# Substitutions in a helical minibinder against ribonuclease VapC

The target was the ribonuclease VapC from Micrococcales, possibly a single domain of it. Its site was a mostly helical surface, with hydrophobic side chains bordered by loops and acidic residues. All structures and binding effects described here were computed, not measured.

Target sequence: MTGTVVLDASAALALLIDPGPAGEQVAARLDGATVVAPDLLPYEVTNVLRRHRNAGRLSETEARLALDGLHALSIDLWPHAVLADRVWALGGNLSCYDAAYVALAERLGAVLLTADARIAGAPGVTCPVEVVELDR

Starting binder, 75 residues: MTRLEELEREIRLTKRFIALAEAFYPQILRVAKEEGLSREEADQATARTREVIRELFARLEELLDEYYEELEREA

The predicted pose of the binder on its target:
Amino acid sequence: MTGTVVLDASAALALLIDPGPAGEQVAARLDGATVVAPDLLPYEVTNVLRRHRNAGRLSETEARLALDGLHALSIDLWPHAVLADRVWALGGNLSCYDAAYVALAERLGAVLLTADARIAGAPGVTCPVEVVELDR
Amino acid sequence: MTRLEELEREIRLTKRFIALAEAFYPQILRVAKEEGLSREEADQATARTREVIRELFARLEELLDEYYEELEREA
């Protein structure tokens, strides 16, 4: 499967910290794809990893491994400036963080890959959305 | 979670990251060639990925060493 995929933080986290089927689904989906994201993605992922480590949900070792994995990804990061008008327009229904991923997917005609099913149903979203099934 | 189970998780994830980095490497080279980058520019474009792969293999070696040591303790 080829094409351009917008990777959001929830799918990235599944890839980076879940060795099971959800992480494997993301890895398989990204194989052969051009992977893109807003340039906020690395900070969003890093902040979630920090919160999980601080809350004891991830060990120091697990968090560091996930950060190494994030840096191993070859993601084409897009700046806020090219997305800003559409992000603002989506702000009535989505947080600015979620809107950035949606705006990028709409702009590129790309699929948004997310583990958050709520984005798929959100008003105003016009990009195709693929939802990663979290097996718990 | 036992220490062996933790190591198995970390080994699996490290192998996944190696596979992903290795799959991205030829894409970087193809783009560099298509854009007409010099050899030096292409080397710079792949340098981070090459370093990441080397570090991941070193990490994998350390994890495997620890895994087999832990197996011996439990034997």

The binder's first helix initially made most of the contacts, reaching from the loop around target P19 across L65 and G69 to S74. Its second helix touched target T61 and A72. Each variant was made from the best design so far and compared with it, and every substitution was in the binder.

## 1. R59->Y

R59->Y ranked worse than the starting design. On the second helix, R59 had hydrogen-bonded to the backbone of target T61. A rigid tyrosine may have lacked arginine's flexible reach, but the variant had no reliable pose to confirm this.

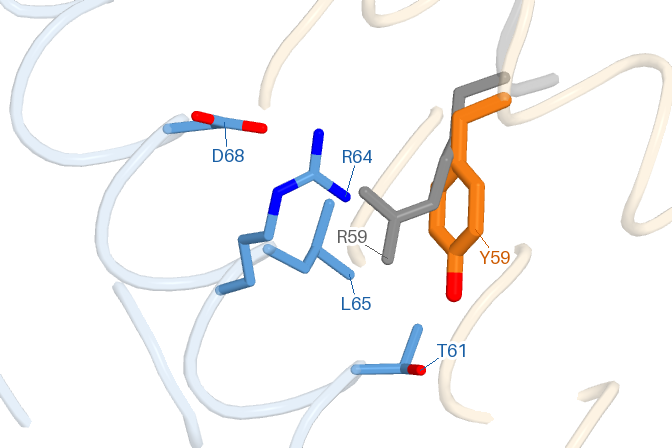
R59->Y near target T61, R64, L65 and D68, with the old side chain gray, the new one orange and target residues blue. In every panel, a dashed line is a polar contact in that particular model; the text counts only contacts that most of the models share.

## 2. R9->I/L13->Y

R9->I/L13->Y was predicted to impair binding. On the first helix, R9 had formed a salt bridge with target E62, bonded to the I17 backbone and touched P19, while binder L13 lay against target I17, P19 and L65. Isoleucine cannot make those polar interactions, and tyrosine may have crowded the patch. The complex was uncertain, and neither substitution was tested alone.

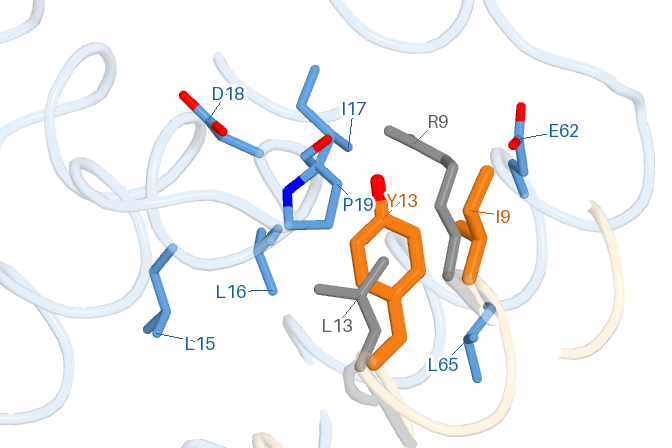
R9->I/L13->Y beside target I17, P19, E62 and L65.

## 3. F17->Q

With F17->Q, the design was predicted to bind worse. The ring of F17, midway along the first helix, had rested on target L16, L65 and G69. Glycine leaves room for a flat ring to approach a helix, and a polar amide probably suited this nonpolar spot poorly, although no dependable pose emerged.

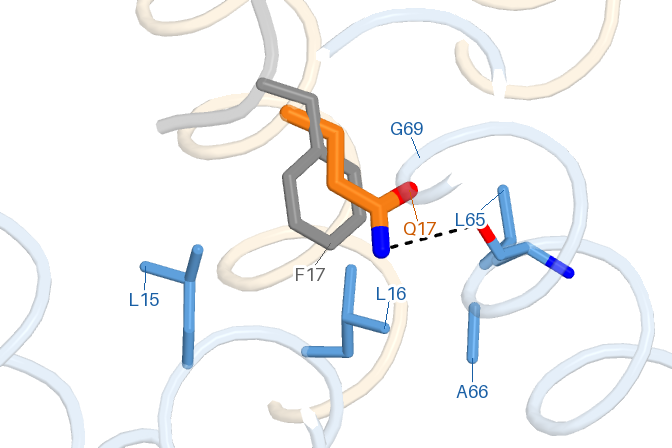
F17->Q facing target L16, L65 and G69.

## 4. E55->R

E55->R was predicted to improve binding and was carried forward. On the second helix, E55 had made no consistent target contact, whereas arginine formed a salt bridge with target D68. Offering that acid a long, positive side chain in place of a negative one plausibly explained the gain. Binder R16 also picked up packing against target L15.

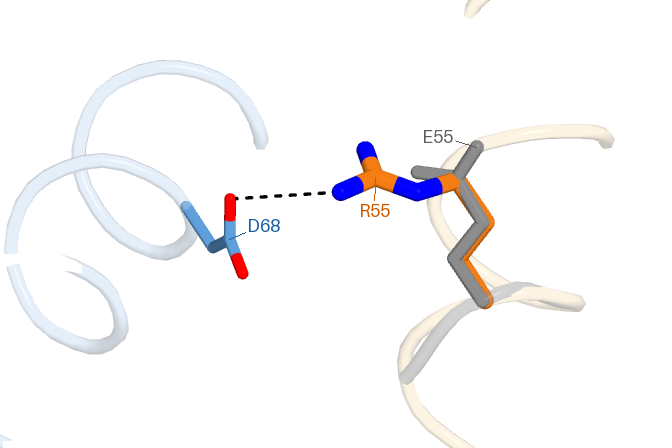
E55->R opposite target D68.

## 5. F17->M

F17->M ranked far worse than the best design so far, which now carried R55. The variant could not be placed reliably. Methionine is hydrophobic but flexible, so this result, alongside the glutamine one, suggested that target L16, L65 and G69 favored the ring's shape as well as its nonpolar character.

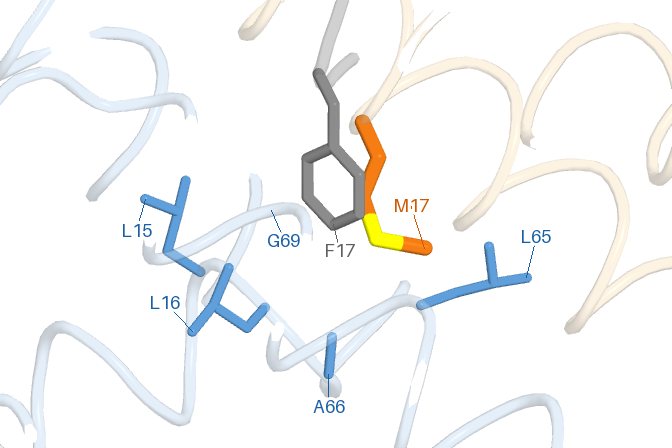
F17->M among target L15, L16, L65 and G69.

## 6. F24->K/V52->L

F24->K/V52->L ranked far better, and both substitutions joined R55 in the best design so far. On the first helix, F24 had lain against target V35, L73 and S74. Lysine kept the S74 contact and hydrogen-bonded to the backbone of target H71, near a helix end where exposed carbonyls can suit a positive group.

On the second helix, V52 had touched only target A72, while the longer leucine also reached D68 and H71. Elsewhere, binder L20 gained contact with target A72, and binder E10 lost contact with target L65. Both the new bond and the broader packing may have helped, but their shares could not be separated.

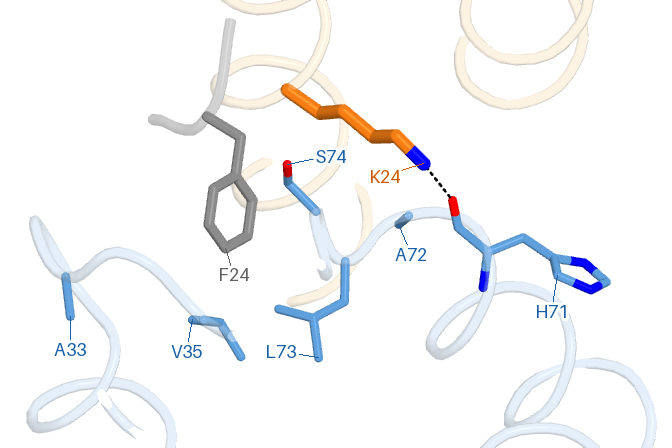
F24->K near target V35, H71, L73 and S74.

## 7. L20->F/Y68->D

The L20->F/Y68->D variant was predicted to bind worse. On the first helix, L20 had contacted target A72, and phenylalanine added L15, A27, L30 and L73. Binder position 68, on the second helix, had no consistent target contact before or after. The longer contact list did not explain the decline.

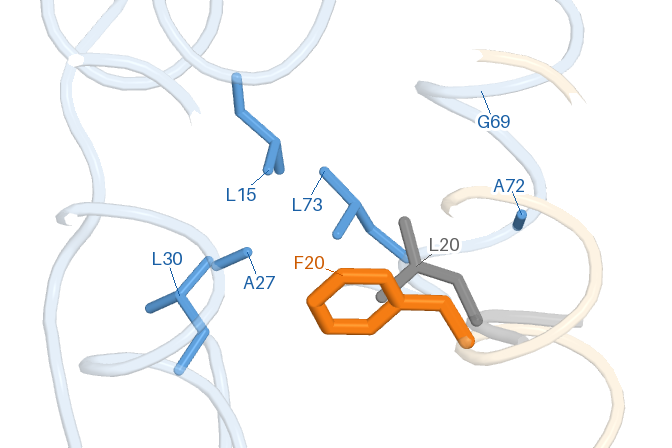
L20->F among target L15, A27, L30, A72 and L73.

## 8. L20->F

On its own, L20->F ranked far worse. The ring again reached beyond target A72 to A27, L30 and L73. Binder R16 lost its hydrogen bond to the target P19 backbone, while binder R12 gained one. The extra bulk may have shifted the first helix unfavorably, so touching more residues need not mean fitting better.

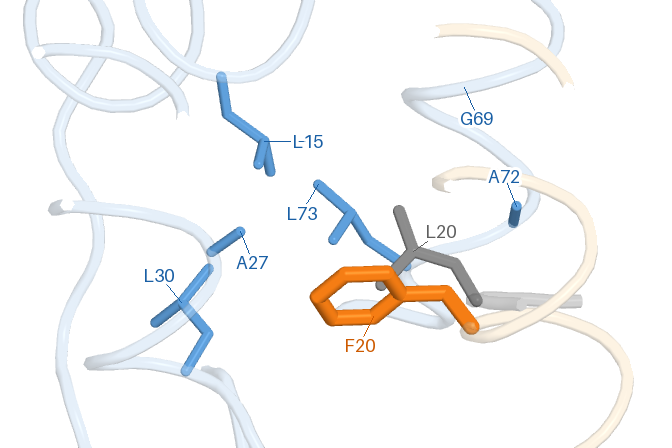
L20->F with target A27, L30, A72 and L73.

## 9. E10->K/L56->Y

E10->K/L56->Y was predicted to impair binding severely. On the first helix, E10 had sat near the like-charged target E62, while L56 on the second only grazed target L65 and D68. The charge reversal looked favorable on paper, and the bulky tyrosine may have outweighed it. Without a trustworthy pose or separate tests, the cause remained open.

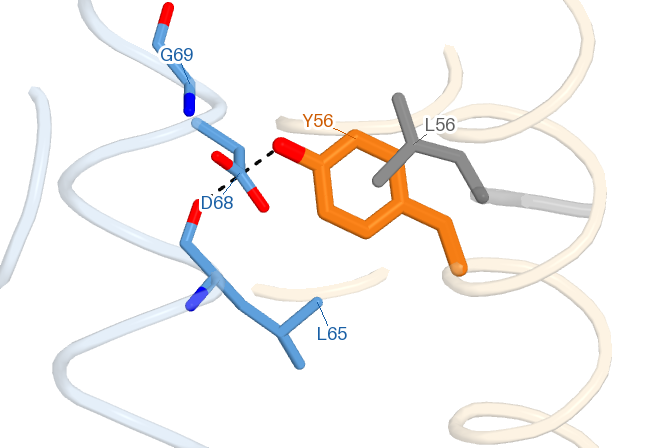
L56->Y beside target L65, D68 and G69.

## 10. L20->F/L71->A

L20->F/L71->A ranked worse. Phenylalanine once more added target A27, L30 and L73 to the A72 contact, and binder position 71 had no consistent contact in either form. Binder A21 lost its packing on target A72, and binder K24 lost its bond to target H71. Every variant containing F20 fell behind, consistent with a ring too large for this position.

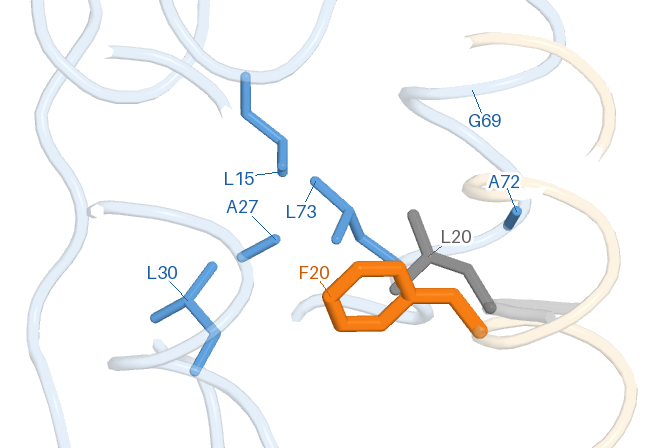
L20->F next to target A27, L30, A72 and L73.

## 11. R16->I

R16->I was predicted to bind far worse. From the first helix, R16 had hydrogen-bonded to the backbone of target L15, D18 and P19, lain against G23 and formed a salt bridge with E24. Isoleucine's side chain has no charge or hydrogen-bond donors and much less reach, which probably explained why no convincing complex emerged.

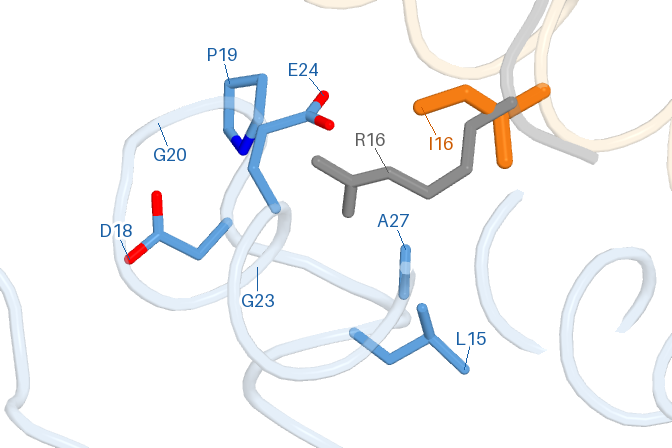
R16->I, with the variant laid onto the earlier design's pose, near target L15, D18, P19, G23 and E24.

## 12. E10->L/R16->F

The pair E10->L/R16->F ranked far worse. Leucine removed the negative charge near target E62, but phenylalanine could not reproduce arginine's bonds to the target backbone and E24. The placement was uncertain, though the isoleucine result made the loss of R16 the likelier cause.

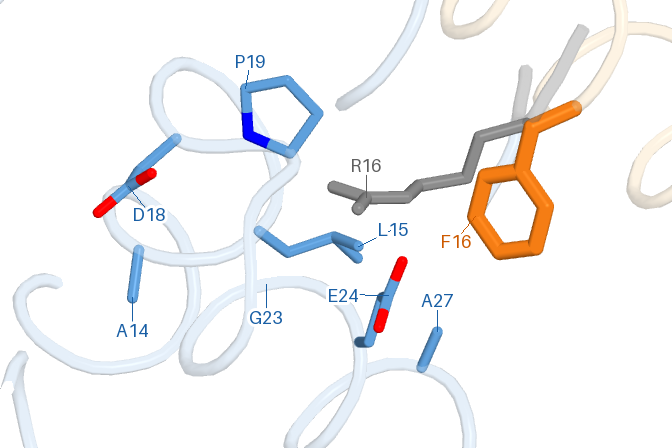
R16->F beside target L15, D18, P19 and E24.

## 13. A21->D/R55->I

A large loss of binding was predicted for A21->D/R55->I. On the first helix, A21 had sat against target A72, while binder R55 paired with target D68. Aspartate may have forced a charge into a tight nonpolar contact, and isoleucine could not keep the salt bridge. Either could have mattered, and the variant gave no reliable pose.

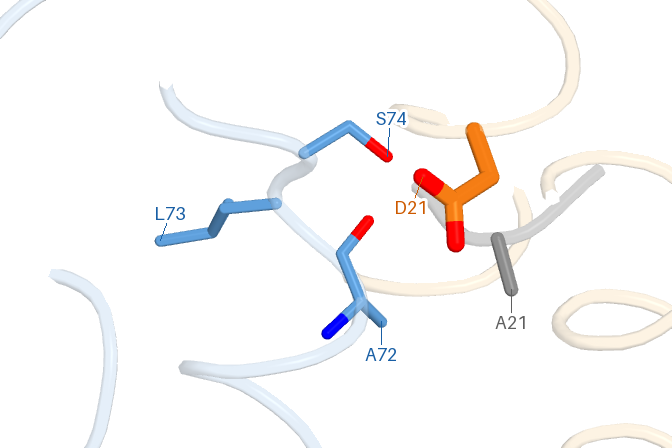
A21->D facing target A72, L73 and S74.

## 14. L13->K/L20->I

L13->K/L20->I ranked far worse. Lysine retained leucine's contacts with target I17 and P19, and I20 added target L15 and L73 to A72. Binder K24 switched its backbone bond from target H71 to A33. The contacts alone did not explain so large a drop, though partly burying lysine's charge or repacking around the branched isoleucine may have been costly.

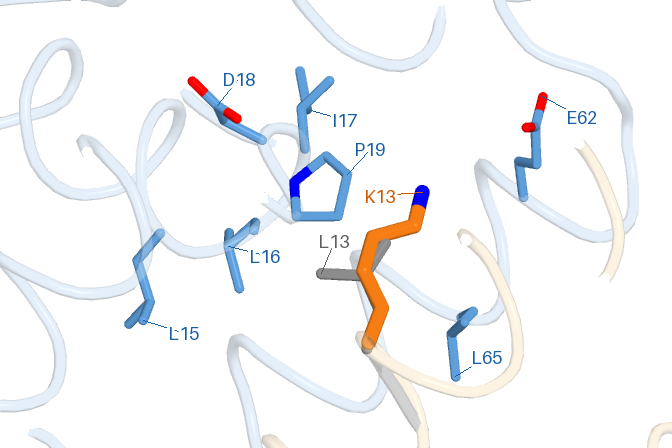
L13->K near target I17, P19, E62 and L65.

## 15. A23->E

A23->E was predicted to impair binding. This first-helix alanine had made no consistent target contact. Glutamate bonded to the backbone of target G32 but came close to the acidic D31. Binder L20 moved from target A72 to L73, and binder K24 from target H71 to A33. Repulsion and these shifts may have outweighed the gains, which included a salt bridge between binder R9 and target E62.

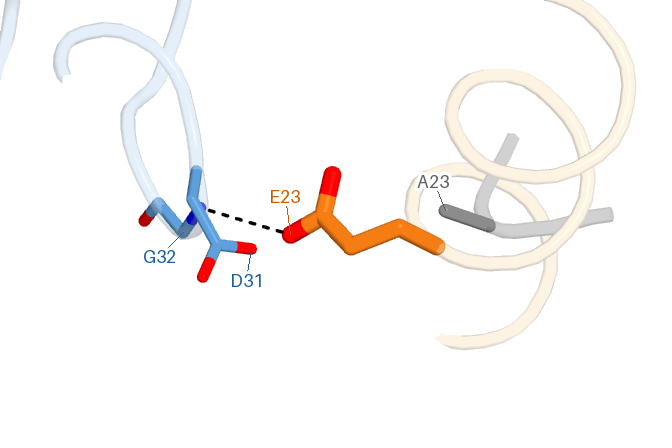
A23->E beside target D31 and G32.

## 16. L52->E

With L52->E, the design was predicted to bind far worse. Glutamate still touched target H71 and A72 but lost leucine's contact with D68, whose charge probably repelled it. Binder L20 lost target A72, and binder K24 lost its bond to target H71. New contacts from binder R9 and E10 to target T61, E62 and L65 apparently did not compensate.

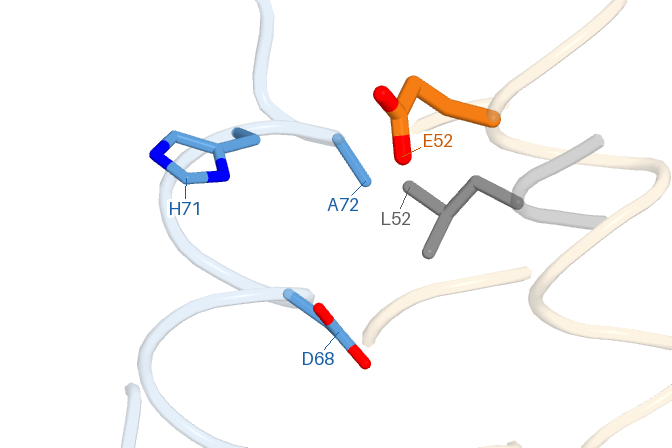
L52->E opposite target D68, H71 and A72.

## 17. L52->N/R55->N

L52->N/R55->N ranked worse. Of leucine's target partners D68, H71 and A72, N52 kept only A72, and N55 lost the D68 salt bridge. Binder L20 and A21 both left target A72, and binder K24 lost its H71 bond, although binder R9 and E10 gained contacts around target E62. The short, neutral amides seemed to supply neither the packing nor the charge this region favored.

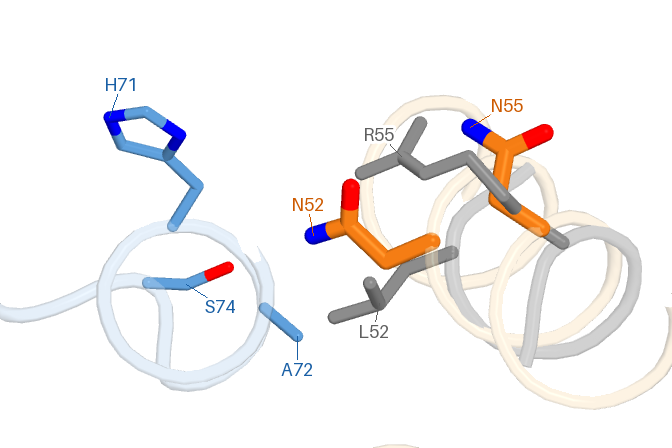
L52->N/R55->N near target H71, A72 and S74, with the old binder laid onto the new pose.

## 18. F17->L/R59->H

F17->L/R59->H was predicted to impair binding greatly. L17 kept target L16 but lost the ring's contacts with L65 and G69. H59 settled against target T61 and L65, where arginine had by then only brushed T61, and binder L20 and A21 lost target A72. Earlier results at position 17 pointed to the missing ring, but histidine's effect was not isolated.

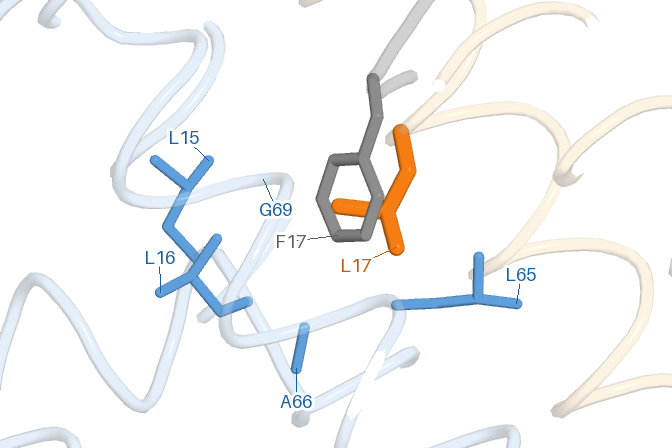
F17->L facing target L16, L65 and G69.

## The best design and what the predictions favored

Variant 6 was the overall best. It carried F24->K/V52->L/E55->R, ranked far better than the start and had a confidently predicted interface.

Final sequence: MTRLEELEREIRLTKRFIALAEAKYPQILRVAKEEGLSREEADQATARTRELIRRLFARLEELLDEYYEELEREA

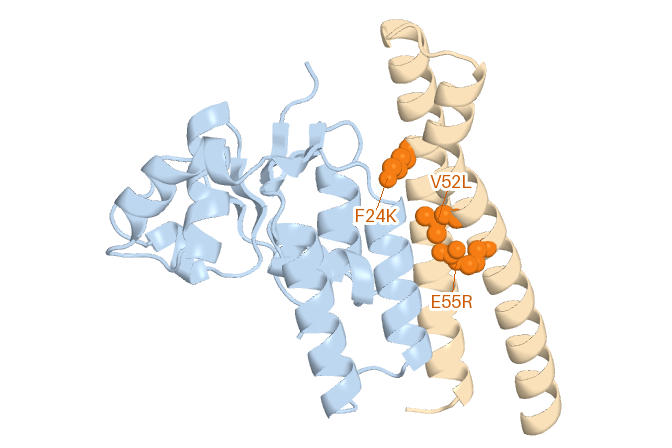
The final complex, with the target pale blue, the binder pale orange and the side chains changed by F24->K/V52->L/E55->R as orange spheres.

On the binder's first helix, the predictions favored arginine at 16, bonding to the target backbone around P19 and pairing with E24, and phenylalanine at 17, covering target L16, L65 and G69. Binder L13, L20 and A21 supplied modestly sized nonpolar packing around them, although positions 13 and 21 were changed only in pairs.

Around target D68, H71 and A72, the predictions favored a positive side chain at binder position 55, leucine at 52 and lysine at 24, the last supported only in combination with L52. They disfavored replacing binder R16 or F17, enlarging L20 to phenylalanine, and placing acidic side chains near target D31 or D68.